Side-chain preferences of a minibinder against a Chitinimonas DOPA 4,5-dioxygenase family protein

The surface covered by the binder on its target, a DOPA 4,5-dioxygenase family protein from Chitinimonas, consisted largely of loops. One long loop offered hydrophobic side chains and exposed backbone, and beside it lay a histidine-rich site and a stretch of mixed polar and nonpolar residues. All structures and binding effects described here were computed, not measured in a laboratory.

Target sequence: MSTTLKPAPVQVLTTIFHYHAHVYYDAATREQALLLRERVAQRFAVDMGCLFEQAVGPHPCAQYEIGFEQALFGSLVPWLMLNRLGLPVLVHPNTDAELADHVDHTLWLGGPLALRTDNLAVSLQAQGQSAPRPVVINTAPSQEN

Starting sequence of the 83-residue minibinder: SDVAKEVFKFVKENPGATDEEIVEFLLKIRNDPKAAKELKKVMAELSSKEGQALREAMKNNPKLRAAYEALERMFDIYGFLFF

The two are predicted to dock like this:
Amino acid sequence: MSTTLKPAPVQVLTTIFHYHAHVYYDAATREQALLLRERVAQRFAVDMGCLFEQAVGPHPCAQYEIGFEQALFGSLVPWLMLNRLGLPVLVHPNTDAELADHVDHTLWLGGPLALRTDNLAVSLQAQGQSAPRPVVINTAPSQEN
Amino acid sequence: SDVAKEVFKFVKENPGATDEEIVEFLLKIRNDPKAAKELKKVMAELSSKEGQALREAMKNNPKLRAAYEALERMFDIYGFLFF
Repeated sequence: MSTTLKPAPVQVLTTIFHYHAHVYYDAATREQALLLRERVAQRFAVDMGCLFEQAVGPHPCAQYEIGFEQALFGSLVPWLMLNRLGLPVLVHPNTDAELADHVDHTLWLGGPLALRTDNLAVSLQAQGQSAPRPVVINTAPSQEN
Repeated sequence: SDVAKEVFKFVKENPGATDEEIVEFLLKIRNDPKAAKELKKVMAELSSKEGQALREAMKNNPKLRAAYEALERMFDIYGFLFF
């Protein structure tokens, strides 16, 4: 058994549609998570997600999602490095490769946490590698007009 | 909400739904950004204390047990497709 690894070709940045940050919490840290959520929403034009109070899909505990565009990456992510209140944060891109986005394309602040990725692979296989669809669940934050 | 009605209608009318059928249903909603946003709200409500109580009540009702199991699979599959 000797399969030689070959380097993967370079992927271009335009493969990335947008980003998610997931802020994880539990009962003991919920108040910090809510404060952080409020502070981010006050300072950044993000798509602030609802609270999920239990594990869902790959996420092993309570969390909320922050959706954001590439233009915010250079400000929001460093702001979270300084201001996440000790909470673990997963930052990942959204591309066509949803499993890789949660496994390979991750940036952890205060992690990693063990994600539940077995079902993601099964769900993608159940699609049978069907026609590509845009992964657009980040509804761009509404700007006050 | 219309999306909430569609979710409960699906699980009640398709109690033996396969994972593939659930994926198809969810992907149809994901292709409409307004419906996808509303689905997130529905699923977040199901994750709340009140939503957990509703799901427990479905689990304990023999007429709704199959719909409950489909909803539980849908909730988990949703998280993989939308997050």

Binder helices 3, 4 and 5 met the long loop around target Phe52, Gln54 and Val56, while the binder's last residue reached toward the histidines. Each variant was made from, and compared with, the working design, meaning the best sequence up to that point.

1. F80N replaced binder Phe80 in helix 5, whose ring had rested against target Gly57, Pro58, Asn119 and Leu120. Its predicted binding was judged worse than that of the starting design, and Phe80 stayed. Asn80 touched only target Asn119, and contacts shifted elsewhere. A small polar amide was probably a poor substitute for hydrophobic bulk at this partly nonpolar patch.

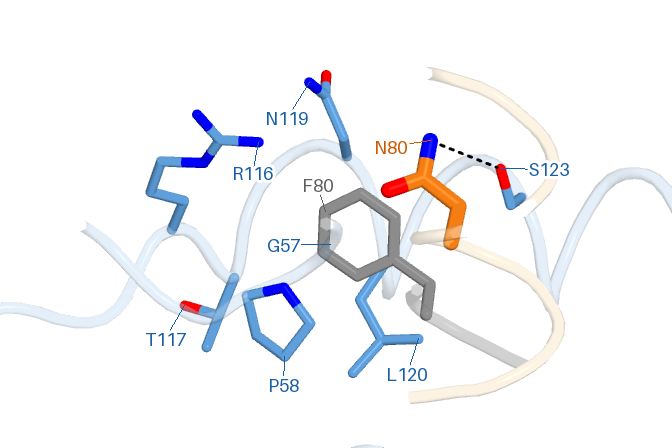
F80N near target Gly57, Pro58, Asn119 and Leu120, with the old side chain gray, the new one orange and target residues blue. Each close-up shows one of several predicted models, with close polar atoms joined by dashes; a bond that most other predictions lack is treated as absent in the text.

2. F80I exchanged the same ring, which bridged target Pro58 and Leu120, for a branched aliphatic side chain. On this prediction, binding would be no different, so Phe80 remained. Ile80 lay against target Ser123 instead of the former partners, suggesting that hydrophobic character mattered more than those particular contacts.

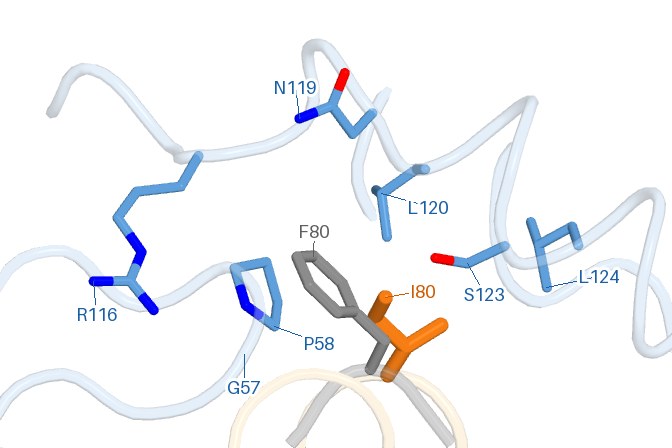
F80I with target Pro58, Asn119, Leu120 and Ser123.

3. F75Y added a hydroxyl to binder Phe75 in helix 5, which had touched target Gln54 and Val56. The modelled complex appeared more stable, and F75Y entered the working design. Tyr75 stayed against target Val56 and hydrogen-bonded to the backbone of Ala55. Pairing with exposed loop backbone may have helped in this sequence, although other contacts also moved.

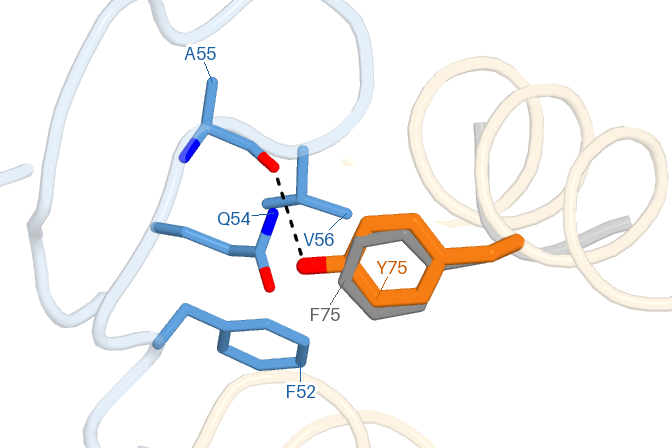
F75Y beside target Gln54, Ala55 and Val56.

4. F83N replaced the binder's terminal Phe83, which had nestled among target His22, Phe52, Val56, His59 and Glu65. The new sequence was predicted to bind more tightly and was carried forward. Asn83 gave up that packing and hydrogen-bonded through its backbone to target His22, while binder Ile77 reached target Val122. The large, rigid ring may have suited this mostly polar site poorly despite its extensive contacts.

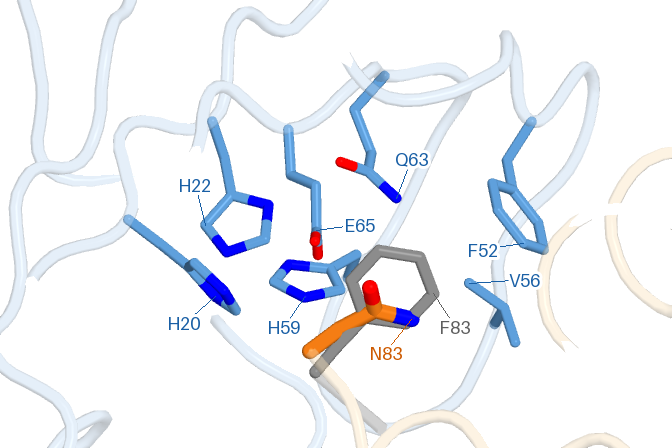
F83N among target His22, Phe52, Val56, His59 and Glu65.

5. R55P placed proline in helix 4, where binder Arg55 had hydrogen-bonded to target Gln54. Set against the working design, its computed binding was far inferior, and it was discarded. Pro55 had no lasting contact with the target, and binder Ile77 left target Val122. Because proline lacks the amide hydrogen used in helical bonding, strain in the helix may have compounded the lost interaction.

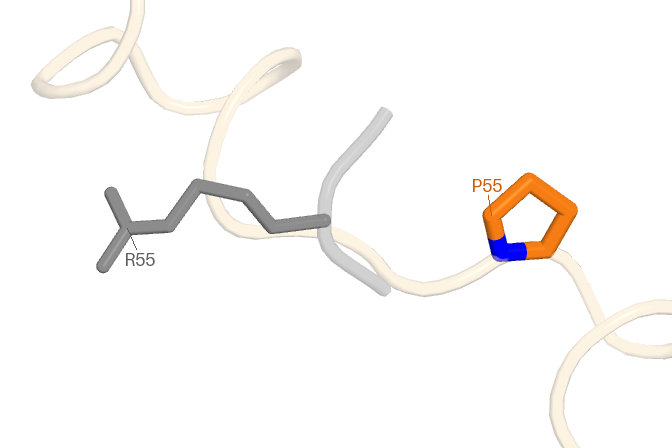
R55P, with the old binder laid onto the new pose and no target residue close enough to be drawn.

6. S47D introduced a charge at binder Ser47 in helix 3, which had touched target Phe52 and hydrogen-bonded to the backbone of Glu53. The prediction placed it far below the working design, and serine was retained. The new aspartate contacted target Phe52 and bonded to the backbone of Glu53 and Gln54, but binder Gln52 lost its packing against target Gln54, and binder Arg55 and Tyr75 lost their hydrogen bonds to the loop. A carboxylate beside the target's acidic Glu53 plausibly disturbed more than it contributed.

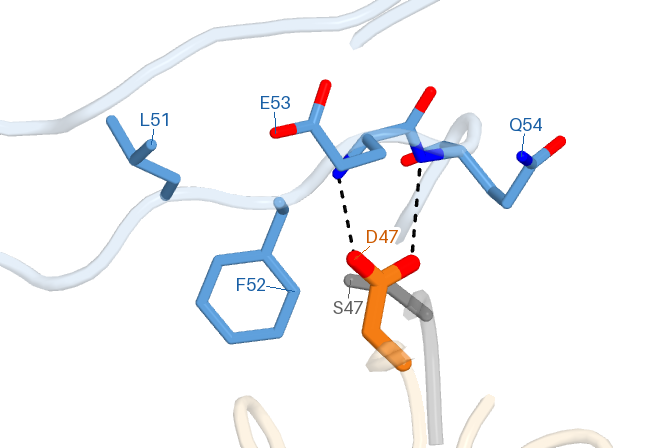
S47D beside target Phe52, Glu53 and Gln54.

7. N83I made the binder's last residue hydrophobic, replacing an asparagine whose backbone had bonded to target His22. Predicted binding was judged equivalent, and Asn83 was kept. Ile83 leaned on target Phe52, His59 and Glu65, with backbone hydrogen bonds to His22, His59 and His102. The earlier gain therefore seemed to reflect removal of phenylalanine more than a need for polarity.

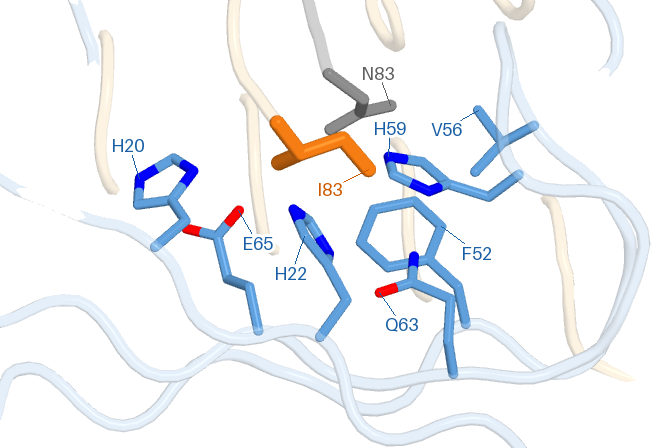
N83I among target His22, Phe52, His59 and Glu65.

8. K37M removed the charge of binder Lys37 in helix 3, which had only grazed target Val136. Binding was expected to be no different, and the replacement was not adopted. Met37 found no persistent partner, consistent with a peripheral position.

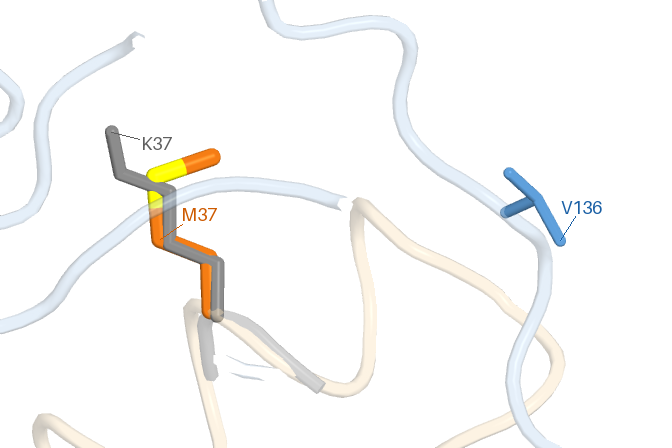
K37M near target Val136.

9. K40E reversed the charge of binder Lys40 in helix 3, which had formed a salt bridge with target Glu65. Carrying K40E, the modelled complex appeared more stable, and this variant became the working design. Glu40 lay along target Gly49, Cys50 and Phe52 and hydrogen-bonded to the Cys50 backbone, while binder Lys37 gained a salt bridge with target Asp47. Binder Tyr78 lost contact with target Val56. An acid apparently suited these surroundings better than lysine, even at the cost of the original ion pair.

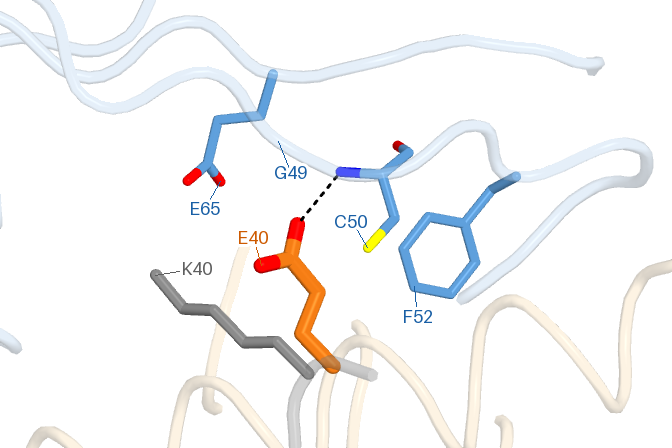
K40E with target Gly49, Cys50, Phe52 and Glu65.

10. Y75F removed the hydroxyl from binder Tyr75, which had bonded to the backbone of target Ala55 and touched Val56. The sequence was predicted to bind with unchanged tightness, so Tyr75 stayed. Phe75 again met target Gln54 and Val56. The hydroxyl's earlier advantage may have depended on the rest of the sequence, but the contacts did not explain the difference.

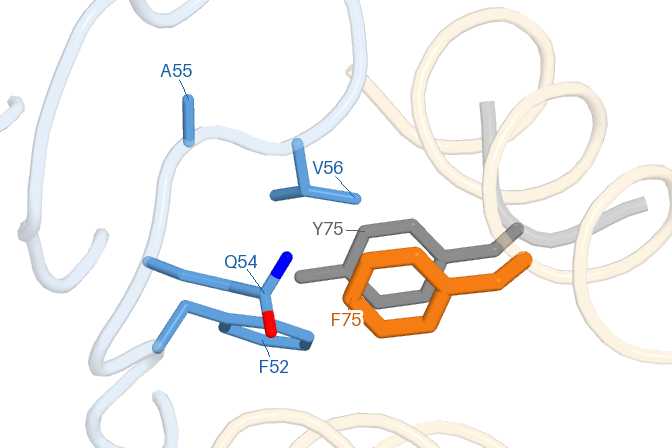
Y75F beside target Gln54, Ala55 and Val56.

11. N83R put a long, basic side chain in place of binder Asn83, then in contact with target His22 and Pro58. Its computed binding was indistinguishable from that of the working design, which was retained. Arg83 formed a salt bridge with target Glu65, touched Phe52 and bonded through its backbone to His59 and His102. These gains may have been offset as binder Leu27 left target Gln129 and binder Arg30 lost its salt bridge with target Glu98.

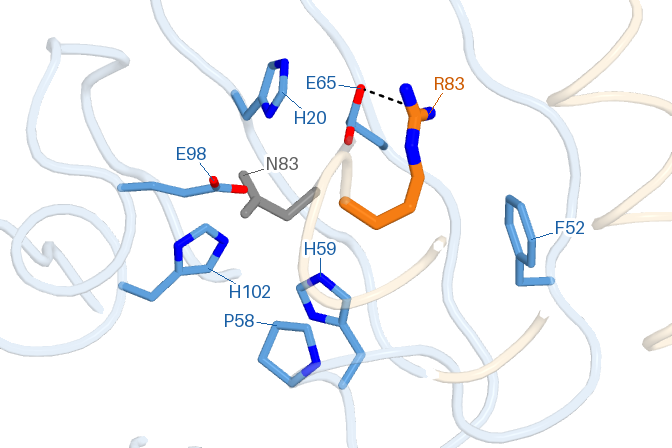
N83R among target Phe52, His59, Glu65 and His102.

12. F80L replaced binder Phe80, which by then touched target Gly57, Pro58, Arg116, Asn119 and Leu120. The prediction placed it level with the working design, and it was not taken forward. Leu80 contacted target Asn119 and Ser123, its backbone hydrogen-bonding to the latter. As with isoleucine, an aliphatic side chain seemed sufficient.

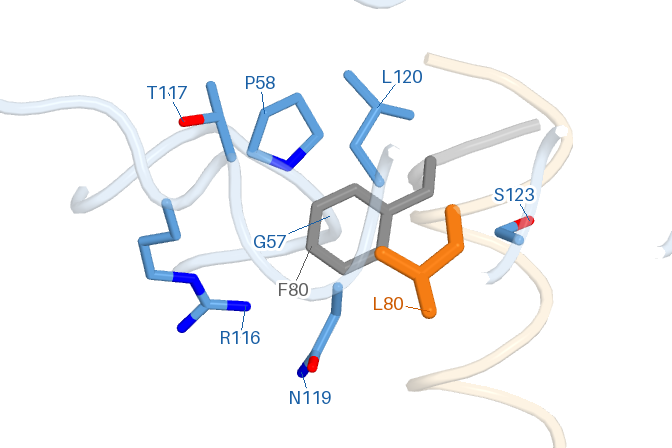
F80L with target Pro58, Asn119, Leu120 and Ser123.

13. S48N enlarged binder Ser48, a loop residue in marginal contact with target Glu53. Its predicted binding was judged equivalent, and serine remained. Asn48 likewise only brushed Glu53, probably leaving its amide little to contribute.

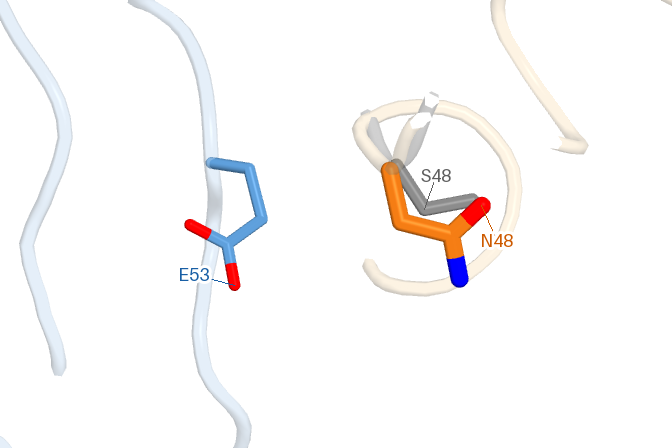
S48N near target Glu53.

14. R30N shortened binder Arg30 in helix 2, which had formed a salt bridge with target Glu98, hydrogen-bonded to Ser130 and Ala131, and lain against Arg133. On this prediction, binding would be no different, and Arg30 was kept. Asn30 scarcely reached target Arg133, while binder Ser47 gained contact with target Gln54. The polar network of Arg30 may have offered little net benefit over interactions with water.

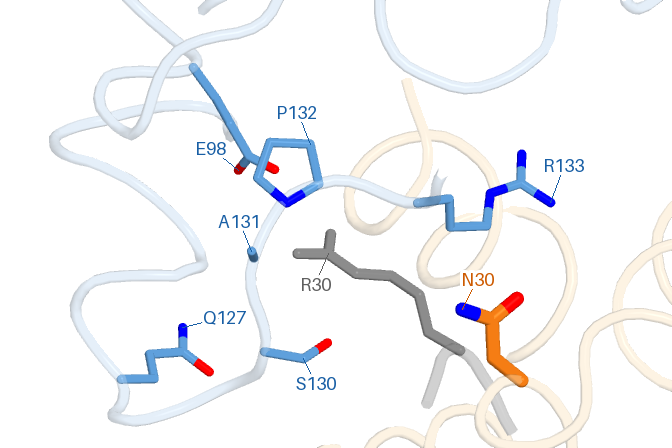
R30N with target Glu98, Ser130, Ala131 and Arg133.

15. F80Y added a hydroxyl to the ring of binder Phe80, which lay against target Gly57, Pro58, Arg116, Asn119 and Leu120. The modelled complex appeared as stable as before, and the working design stood. Tyr80 preserved most of that packing and hydrogen-bonded to the backbone of target Arg116. The new bond may only have repaid the cost of drawing the hydroxyl out of water.

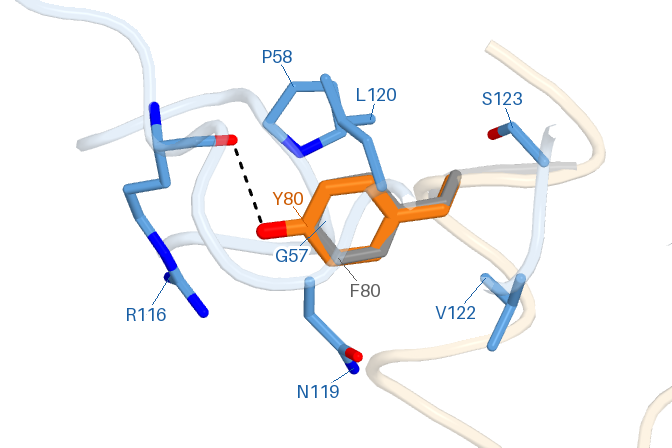
F80Y with target Gly57, Pro58, Arg116, Asn119 and Leu120.

16. K41F introduced a ring at binder Lys41 in helix 3, which had made only glancing contact with target Cys50. The sequence was predicted to bind about as tightly, and lysine was retained. Phe41 settled against Cys50, but this added packing was presumably too limited to matter.

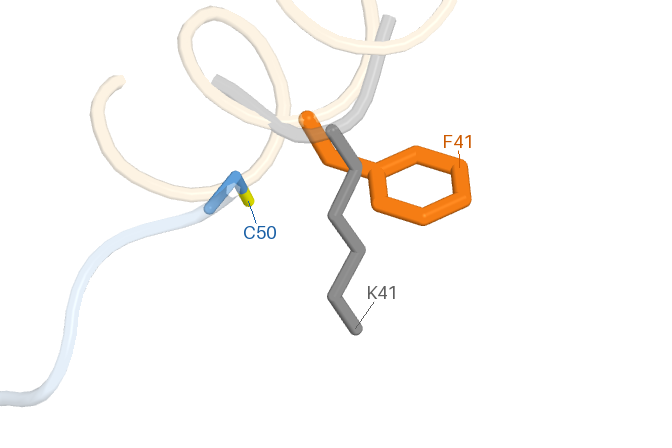
K41F beside target Cys50.

17. E40D shortened binder Glu40, which had lain along target Gly49, Cys50 and Phe52 and bonded to the Cys50 backbone. Its computed binding could not be distinguished from that of the working design, so Glu40 stayed. Asp40 traded those contacts for a salt bridge with target Arg133, and binder Tyr78 returned to target Val56. That either acid served suggested that charge mattered more here than exact fit.

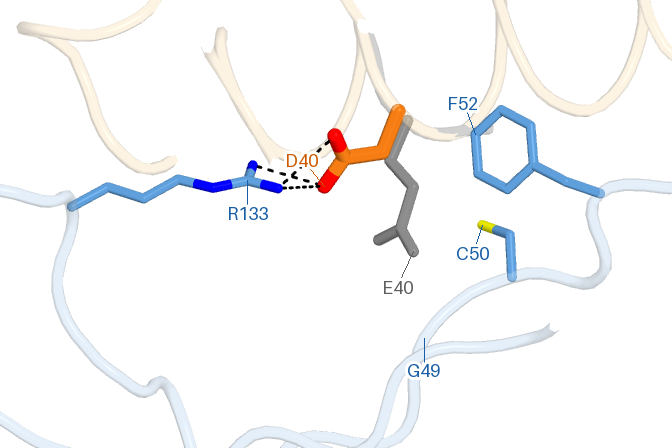
E40D with target Gly49, Cys50, Phe52 and Arg133.

18. F82M put a flexible side chain in place of binder Phe82 in helix 5, which had rested on target Arg133 and bonded to it through the backbone. The prediction placed it level with the working design, and Phe82 remained. Met82 kept both interactions, so the ring seemed dispensable. Elsewhere, binder Asn83 reached target Glu98 and Leu120, while binder Arg30 lost its salt bridge to target Glu98 and binder Gln52 its hydrogen bond to target Gln54.

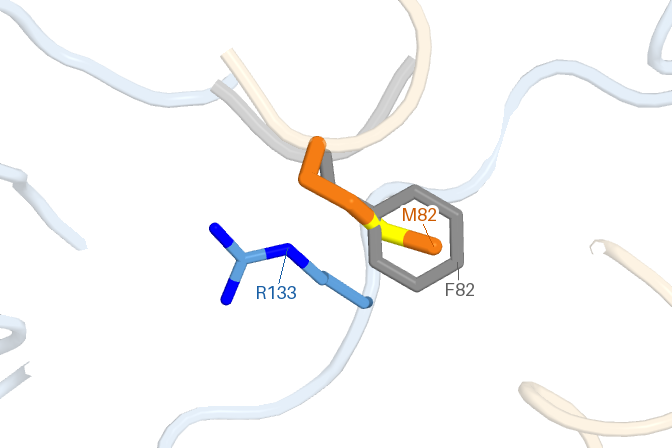
F82M beside target Arg133.

19. Q52H replaced binder Gln52 in helix 4, which had both touched and hydrogen-bonded to target Gln54. Predicted binding was judged equivalent, and glutamine was kept. His52 held no consistent contact with the target, but binder Ser47 moved against target Gln54, perhaps making up part of the loss.

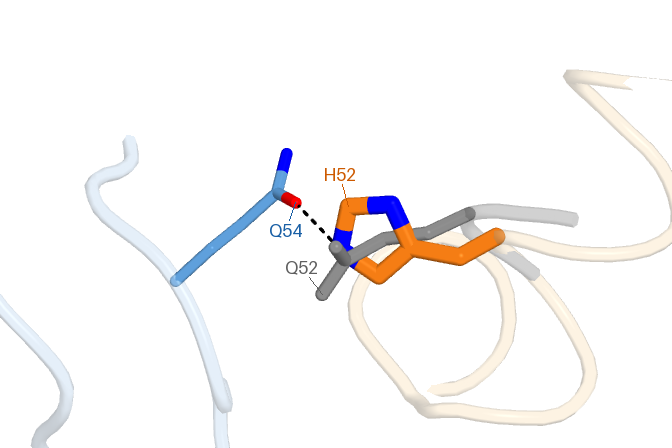
Q52H near target Gln54.

The best design overall was K40E/F75Y/F83N. It was predicted to bind far better than the starting design, and its interface was modelled with confidence.

Final sequence: SDVAKEVFKFVKENPGATDEEIVEFLLKIRNDPKAAKELEKVMAELSSKEGQALREAMKNNPKLRAAYEALERMYDIYGFLFN

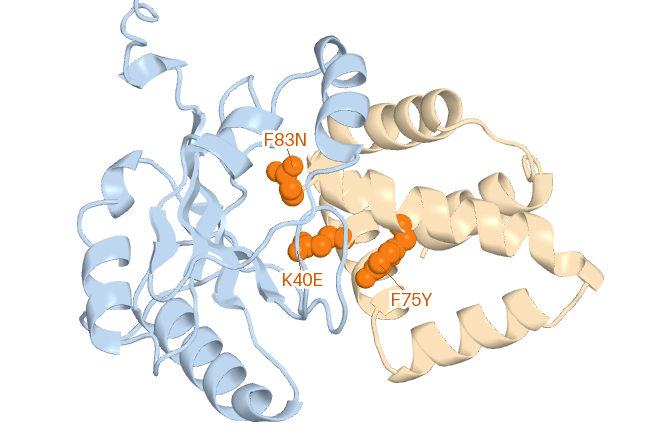
The whole final complex, with the target pale blue, the binder pale orange and the side chains of K40E/F75Y/F83N as orange spheres.

Taken together, the predictions favored a binder seated on the target's long loop, with binder Met43, Ala44, Ser47 and Tyr78 around target Phe52, although only Ser47 among these was varied. On the binder, they favored an acid at position 40, a small neutral serine at 47, arginine at 55 facing target Gln54, and a bulky aromatic or aliphatic side chain at 80. At 75 an aromatic ring lay against target Val56, with tyrosine better than phenylalanine in one background and equal in another. At 83, beside the target's histidines, asparagine was preferred to phenylalanine, and isoleucine and arginine served about equally well. Binder positions 30, 37, 41, 48, 52 and 82 each tolerated the one replacement tried. The choices to avoid, on these predictions, were above all proline at 55 and aspartate at 47, followed by asparagine at 80, lysine at 40 and phenylalanine at 83.